The target was a DUF5348 domain-containing protein from Alicyclobacillus.

Target sequence: MQRAVLRYLKEYDRWVAEVGEEMFSLHCGEGFELHMGRRKVPCRIEMGRTWYVIMEDIPLVLMQNRTYRISIDL

Starting nanobody, numbered sequentially along the chain: DVQLVESGGGLVHPGGSLRLSCAASGRTSSLYSMGWFRQAPGKDREFVAAISVKEGITYYADSVQGRFTISRDNDKNSVYLQMNSLKPEDTAVYYCAARIGRGLSRRPSGYDYWGRGTQVTVSS

Here is the predicted structure of the unmutated complex.
């Protein structure tokens, strides 16, 4: 798994993972670990009416105006 | 393999416009993204712009944001760089690059295939 910064691109309606000088758009169904302080929480990104994540079986909508630290296999 | 052929370079006055083209041939179905780099004499090759050929997501260097536009025509396996409001600082050899692997990169090492380049000169 690689450490990345997860960010929303409003122009493309797409969440992307940034790793150094590289950028990777996420696909529906991709898993990652969301960093919440000291804890890493398993998540899967999904697309319904809008993008959301399944975090330990709970659907949540991430805030589009902030970035998140994640670990992901790309 | 993949071959990349650039065209559209030339001499223009400051404030002018040029449109660069890059045609890809060969095993192009494996390409994930294409982009443009440039190299002025005595300088390192620098990132200009890139585009995901499947998703259309674009990436620009700060120095060209708002002046240059990268676009694609997947039917022709081609990408284009529309360069507006050209400045003498834009003078360089412009190289087309293509990447097999997922994602977009601002680094030359992130690209697997390269064209031979086309000269752009912005001068009075």
């Amino acid at each position: 798994m690689q450490r990345a910064v997860l960010r929303y691109l409003k122009e493309y309606d797409r969440w992307v993972a940034e790793v150094g000088e590289e950028m990777f758009s996420l696909h529906c169904g991709e898993g990652f670990e969301l960093h919440m302080g000291r804890r890493k929480v398993p998540c899967r990104i999904e697309m319904g009416r809008t993008w959301y994540v399944i975090m330990e079986d709970i659907p949540l909508v991430l805030m589009q105006n902030r970035t998140y630290r994640i670990s992901i296999d790309l | 393999d993949v071959q990349l052929v650039e065209s559209g370079g030339g001499l223009v006055h400051p404030g002018g416009s040029l449109r660069l083209s890059c045609a890809a041939s060969g095993r192009t179905s494996s390409l994930y993204s294409m982009g443009w780099f440039r190299q002025a004499p005595g300088k390192d090759r620098e990132f200009v712009a890139a585009i995901s050929v499947k998703e259309g997501i674009t990436y620009y260097a700060d120095s060209v944001q708002g002046r240059f536009t990268i676009s694609r025509d997947n039917d022709k396996n081609s990408v284009y760089l529309q360069m507006n409001s050209l400045k003498p600082e834009d003078t360089a050899v412009y190289y087309c690059a293509a990447r097999i692997g997922r994602g977009l990169s601002r680094r030359p090492s992130g690209y697997d295939y390269w064209g031979r380049g086309t000269q752009v000169t912005v001068s009075s």

All structures and binding effects described here were computed, and none was measured.

The first variant changed the starting design, the initial reference, by G to Q at position 56 in CDR2, and R to E at 99 and L to M at 104 in CDR3. G56 had grazed target Y12, R99 had formed a salt bridge with target E22, and L104 had hydrogen-bonded backbone to backbone with target M23. The combination was predicted to be strongly deleterious. No reliable binding mode emerged. Reversing the charge opposite E22 was a plausible cause, though it was not tested alone.

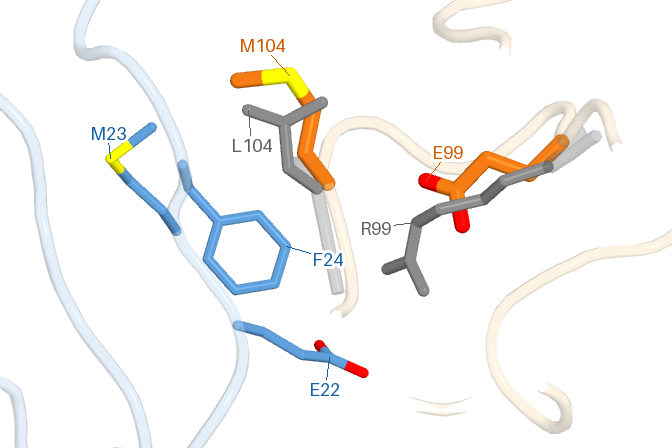
L to M at 104 and R to E at 99 near target E22, M23 and F24, with old side chains in gray, new ones in orange and target residues in blue. These views use one predicted model apiece and draw its polar contacts as dashes; the text counts only contacts that most of the models share.

The next variant combined E to T at position 55 in CDR2 with L to N at 104. E55 had made a salt bridge with target R14 and a hydrogen bond to target S25, while L104 had paired with the backbone of target M23. Predicted affinity fell sharply. The complex could not be modelled with confidence, leaving it unclear whether the lost charge or the polar side chain at 104 mattered more.

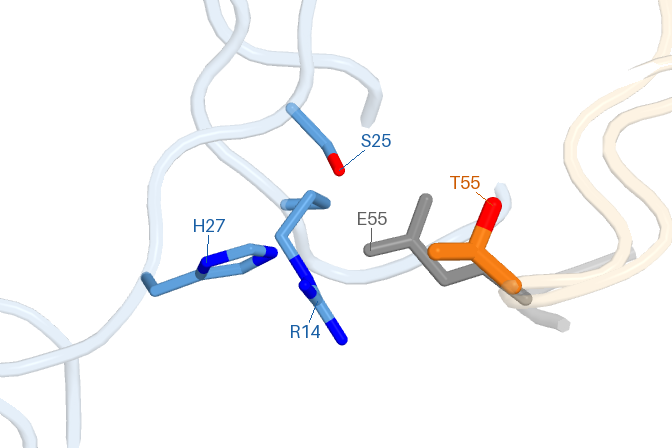
E to T at 55 near target R14, S25 and H27, with the variant laid onto the reference pose.

T to S at position 58 was then joined by G to A at 103 and R to A at 106. T58 had hydrogen-bonded to target Y12, partly through its backbone, and G103 had brushed target M23 and F24. R106 had held target E21 by a backbone hydrogen bond, packing and a salt bridge. The calculation strongly disfavored this variant. S58 and A106 kept only their backbone bonds. A103 packed against target E22 and F24, and binder E55 gained a hydrogen bond to target H27, but these apparently did not offset the lost side-chain interactions.

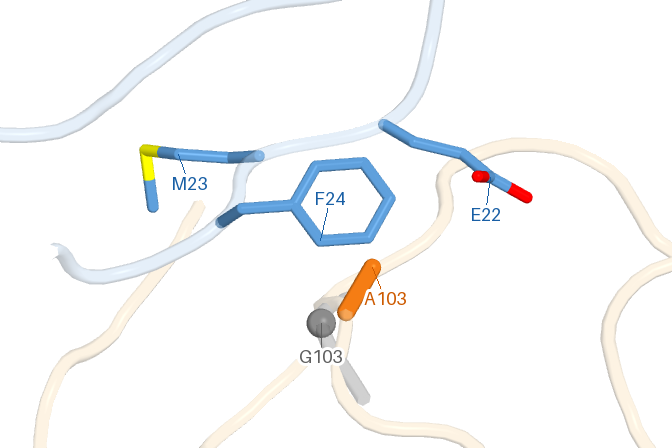
G to A at 103 beside target E22, M23 and F24.

A single replacement followed, R to K at position 102 in CDR3. R102 had packed on target F24, hydrogen-bonded to the backbone of target S25 and formed a salt bridge with target E30. The change was predicted to weaken binding. K102 retained only the packing, and binder E55 traded its salt bridge with target R14 for a hydrogen bond to target H27. Positive charge alone seemed insufficient, probably because arginine's broad guanidinium group can reach several partners at once.

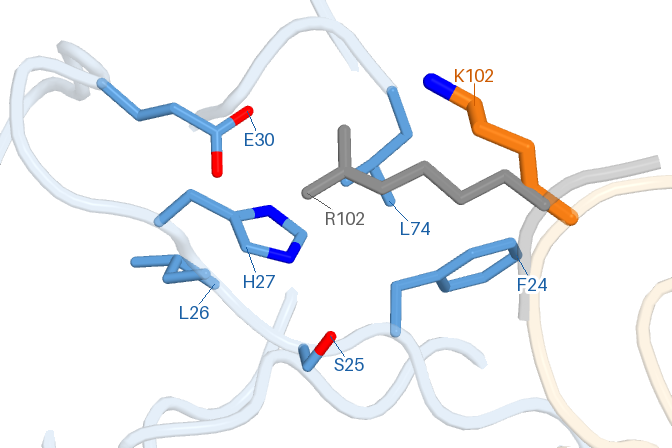
R to K at 102 among target F24, S25, H27 and E30.

Another variant introduced G to F at position 56 and R to Y at 99. The glycine had lain at the edge of target Y12, and the arginine had paired with target E22. Predicted affinity decreased greatly, and no dependable pose was found. Tyrosine could not supply the salt bridge, and a ring in place of glycine may also have strained CDR2.

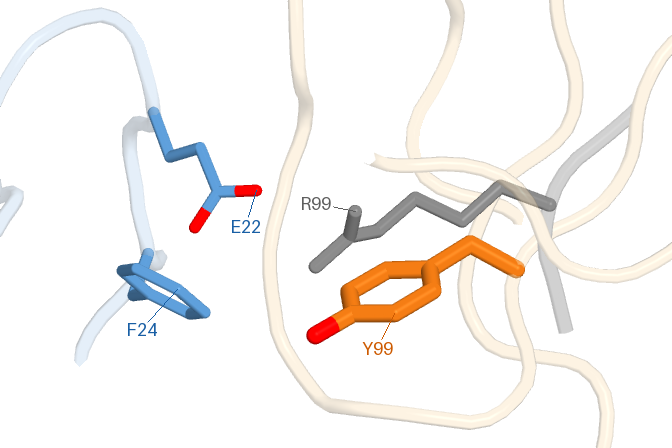
R to Y at 99 near target E22 and F24.

R to H at position 102 came with S to L at 105. R102 had engaged target F24, S25 and E30, and S105 had rested against target E22. The pair was predicted to be highly deleterious, with no convincing complex. Histidine, shorter and mostly uncharged, was unlikely to reproduce the arginine's bonds, while leucine may have crowded E22.

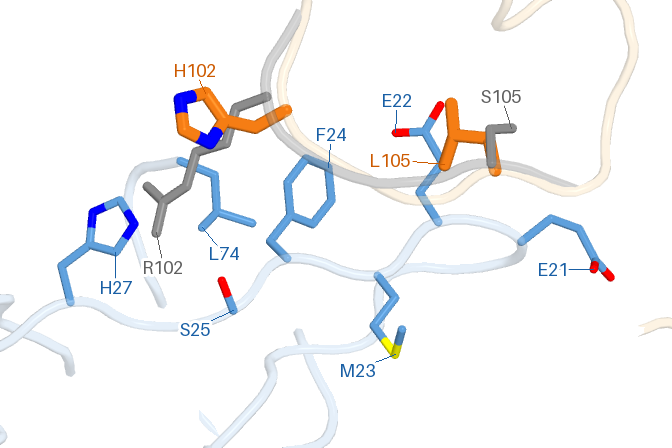
R to H at 102 and S to L at 105 along target E21 to S25, with the variant laid onto the reference pose.

Next came E to Q at position 55, which had bonded to target R14 and S25, and S to K at 105, which had packed against target E22. These replacements were predicted to weaken binding severely. The placement of the nanobody became uncertain. Lysine might have complemented E22 in charge, but its length may not have suited a serine's space, and its effect could not be separated from that of Q55.

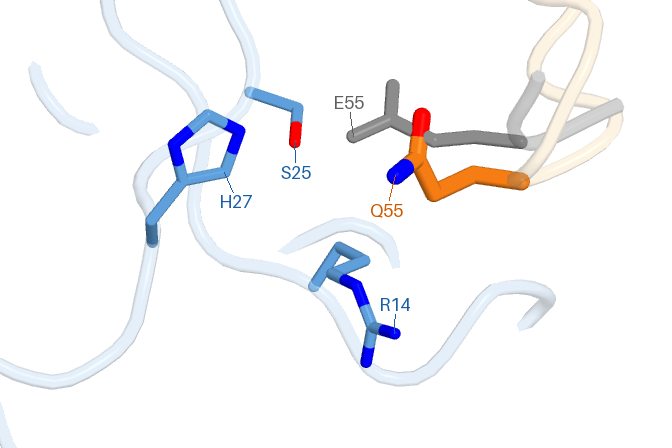
E to Q at 55 near target R14, S25 and H27.

G to W at position 56 was combined with R to Y at 102. G56 had only skimmed target Y12, whereas R102 had contacted target F24, S25 and E30. The variant was heavily disfavored by the calculation and gave no trustworthy pose. Tyrosine could in principle pack on F24 but could not form a salt bridge with E30, and the bulky tryptophan may have added to the cost.

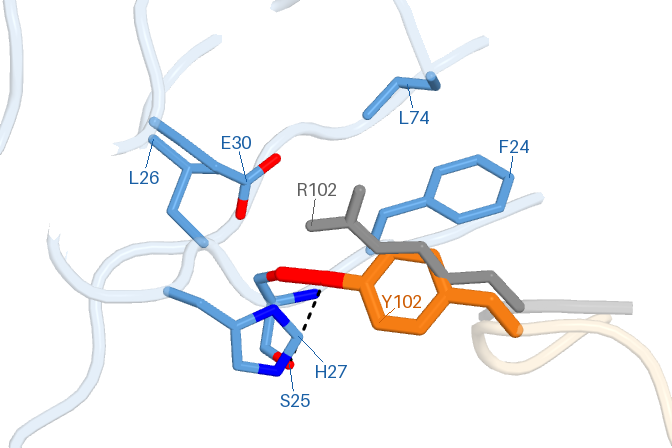
R to Y at 102 among target F24, S25, H27 and E30.

The following variant carried Y to D at position 32 in CDR1 and R to L at 107 in CDR3. Y32 had lightly touched target H27, and R107 had packed on target E21. Predicted affinity increased, and this variant became the reference. D32 made no persistent contact, L107 still packed on E21, and binder R106 lost its salt bridge to that residue. Packing at 107 evidently did not require a positive charge, but the contacts did not explain the gain.

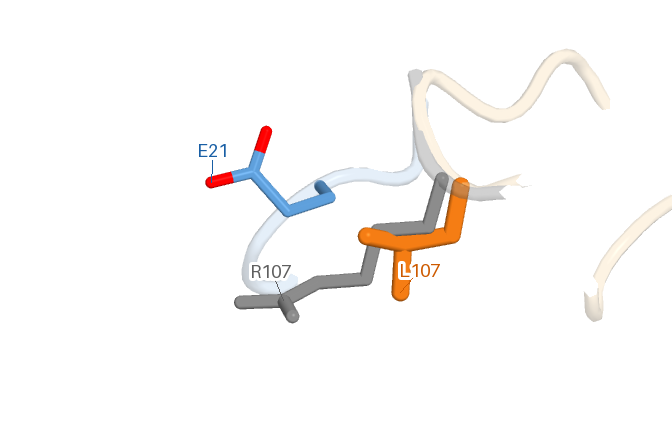
R to L at 107 beside target E21.

On this background, T to K at position 58 was made alone. T58 had hydrogen-bonded to target Y12 through both backbone and side chain. The replacement was predicted to be beneficial and was carried into the reference. K58 kept just the backbone bond, so the threonine hydroxyl appeared dispensable. Binder I57 gained packing on target L9, binder R106 gained packing on target M23, and binder E55 now packed against target S25 instead of hydrogen-bonding to it. The benefit may have come from this resettling of the loops.

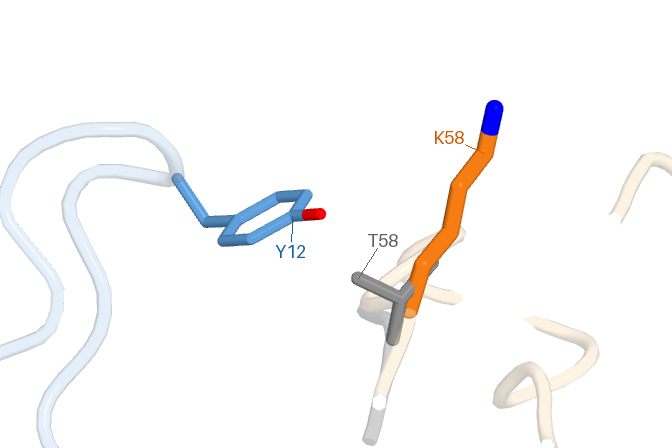
T to K at 58 beside target Y12.

R to G at position 102 and L to A at 107 then shortened the side chains that had met target F24, S25 and E30, and target E21, respectively. A large drop in affinity was predicted. A107 still packed on E21, but G102 made only glancing contact with F24. Binder E55 gained a hydrogen bond to target H27 and binder L104 gained packing on target M23, yet removing the arginine probably outweighed both.

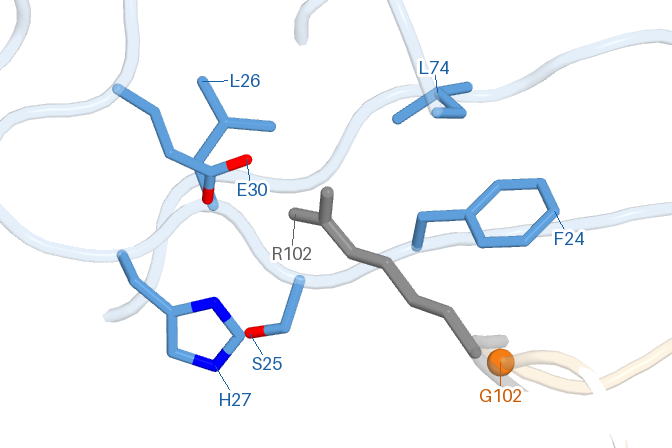
R to G at 102 among target F24, S25, H27 and E30.

A further variant paired Y to S at position 59 in CDR2 with L to E at 107. Y59 had packed on target M23, and L107 on target E21. The calculation disfavored the pair. S59 no longer held a steady contact, and E107, though still packed on E21, brought like charges together. Binder R106 lost its packing on E21 and M23, while binder L104 gained some on M23. Repulsion and the missing aromatic ring were both likely contributors.

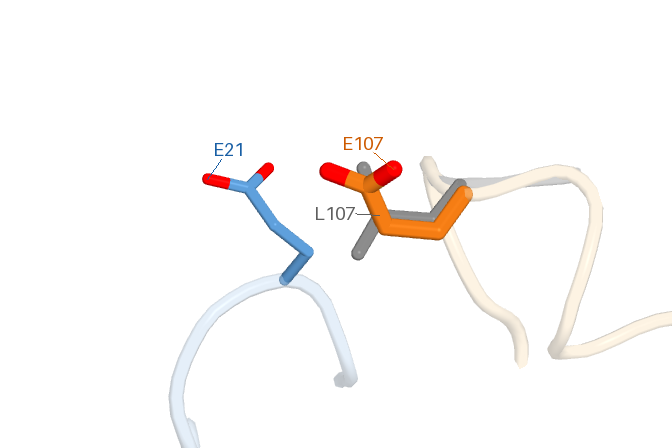
L to E at 107 beside target E21.

E to T at position 55, G to R at 101 and L to I at 104 were introduced together. E55 by now packed against target S25, G101 had no stable contact, and L104 bonded to the backbone of target M23. The set was predicted to strengthen binding and became the new reference. T55 only grazed target Y12, R14 and S25, and R101 formed no lasting contact. I104 kept the backbone bond and added packing on M23, the clearest structural gain. Beta-branched residues also favor the extended backbone that such pairing needs. Since T55 was accommodated here, the earlier loss alongside N104 may have owed more to the asparagine, although the background differed.

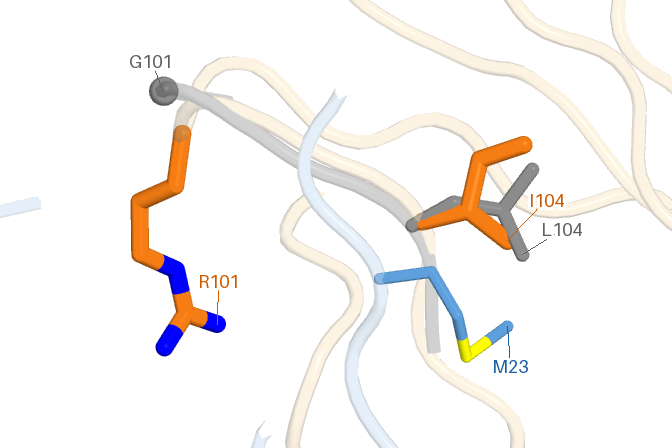
L to I at 104 and G to R at 101, with target M23.

The next replacements were Y to N at position 59, G to L at 103 and L to I at 107. Y59 had packed on target M23, G103 had brushed target M23 and F24, and L107 had lain against target E21. Predicted affinity dropped steeply, and the pose was unreliable. Leucine may have been too large so close to the target strand, and asparagine offered little hydrophobic surface for M23.

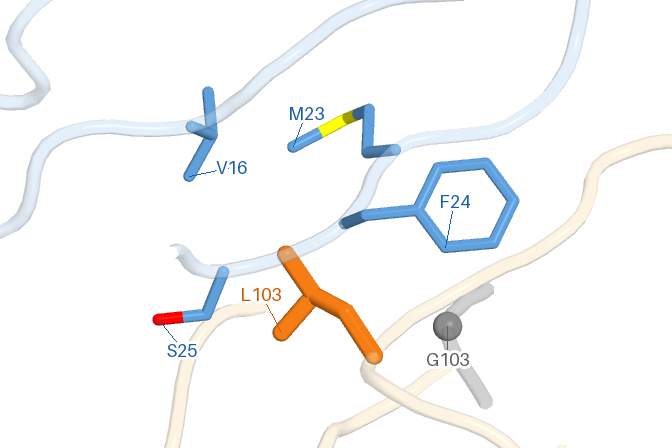
G to L at 103 near target V16, M23, F24 and S25.

I to V at position 104, S to V at 105 and L to M at 107 altered another part of CDR3. I104 had bonded to and packed on target M23, S105 had touched target E22, and L107 had touched target E21. This variant was predicted to be strongly deleterious. No credible complex remained to explain why, but every variant that replaced S105 had enlarged it and lost its pose, hinting at limited room there.

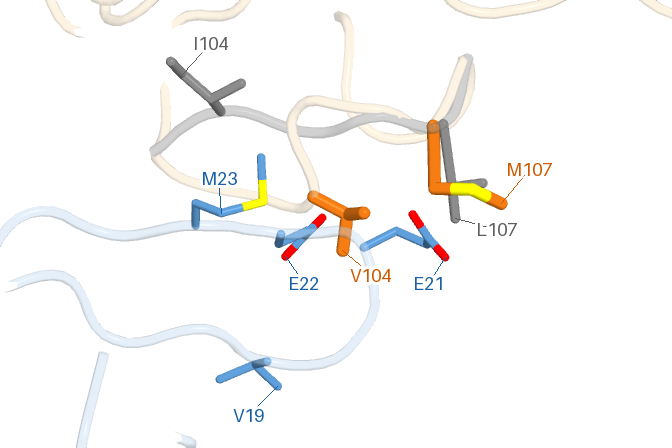
I to V at 104 and L to M at 107 near target E21, E22 and M23, with the variant laid onto the reference pose.

G to R at position 56 and G to S at 110 replaced glycines that had just reached target Y12 and E22, respectively. Binding was predicted to weaken. The new residues made the same marginal contacts, so the interface offered no clear explanation. The loops may have preferred the backbone freedom of glycine.

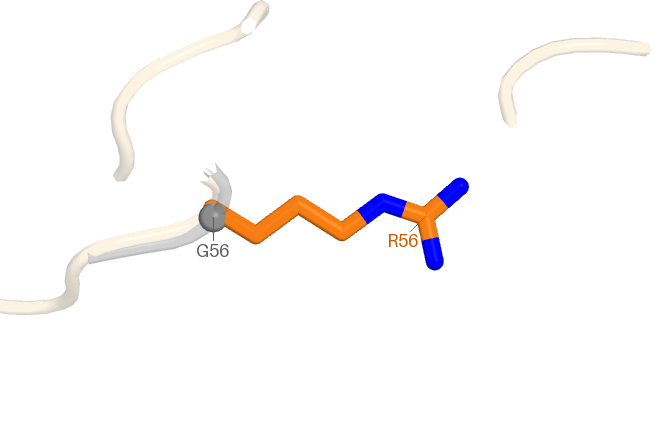
G to R at 56, with no target residue close enough to be drawn.

R to K at position 102 was tried again on the current reference, where the arginine still engaged target F24, S25 and E30. Predicted affinity decreased. As before, lysine kept the packing on F24 but lost the hydrogen bond and salt bridge, supporting a specific need for arginine's geometry.

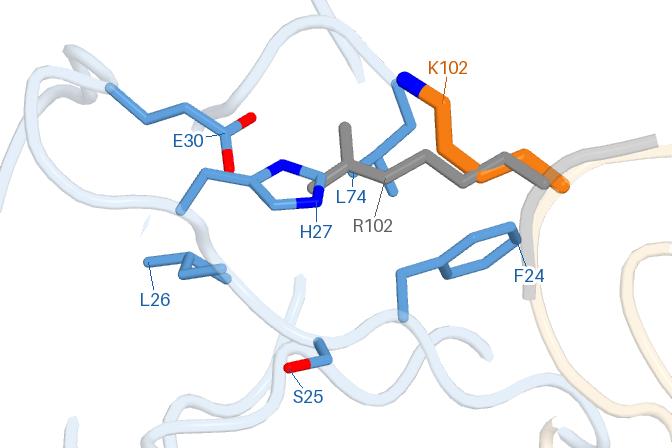
R to K at 102 among target F24, S25, H27 and E30.

I to L at position 104 restored the original residue where isoleucine had both bonded to and packed on target M23. The reversion was predicted to be deleterious. The backbone bond survived but the packing disappeared. This isolated a contribution from I104, probably because its branching placed hydrophobic surface against M23.

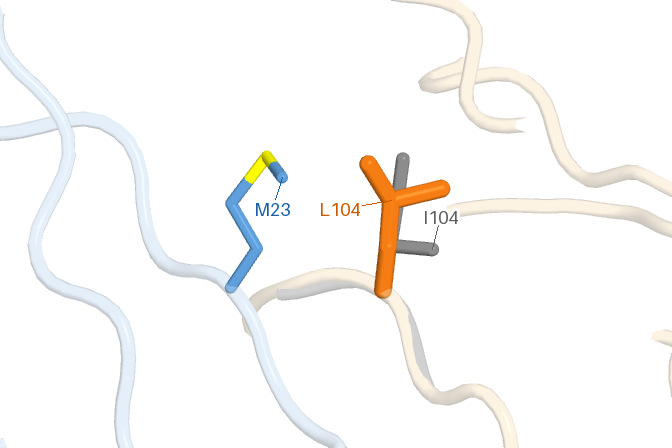
I to L at 104 beside target M23.

The best design was therefore the standing reference, with Y to D at 32, E to T at 55, T to K at 58, G to R at 101, L to I at 104 and R to L at 107. It had a confidently modelled interface and was predicted to bind far better than the start.

Final sequence: DVQLVESGGGLVHPGGSLRLSCAASGRTSSLDSMGWFRQAPGKDREFVAAISVKTGIKYYADSVQGRFTISRDNDKNSVYLQMNSLKPEDTAVYYCAARIRRGISRLPSGYDYWGRGTQVTVSS

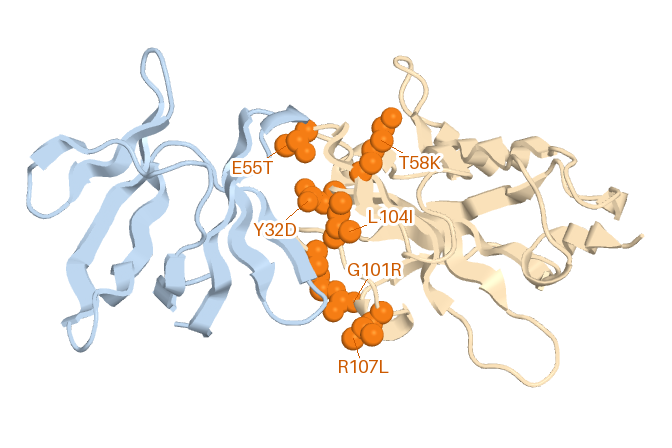
The whole final complex, with the target in pale blue, the binder in pale orange and side chains that differ from the start as orange spheres.

Overall, the predictions favored a CDR3 running along target residues E21 to S25, with backbone hydrogen bonds from binder positions 104 and 106. The best-supported side-chain preferences were arginine at 102, reaching target F24, S25 and E30, and isoleucine at 104, against target M23. Evidence from combined replacements also favored keeping R99 opposite target E22, R106 along target E21 and M23, and a small serine at 105, with leucine suiting 107. In CDR2, the favored arrangement had I57 packing on target L9, Y12 and R14, K58 bonding to Y12 through its backbone, and Y59 covering M23. The calculations argued against replacing R102, even with lysine, and, less conclusively, against acidic residues facing target E21 or E22 and larger side chains at binder positions 56, 103 and 105.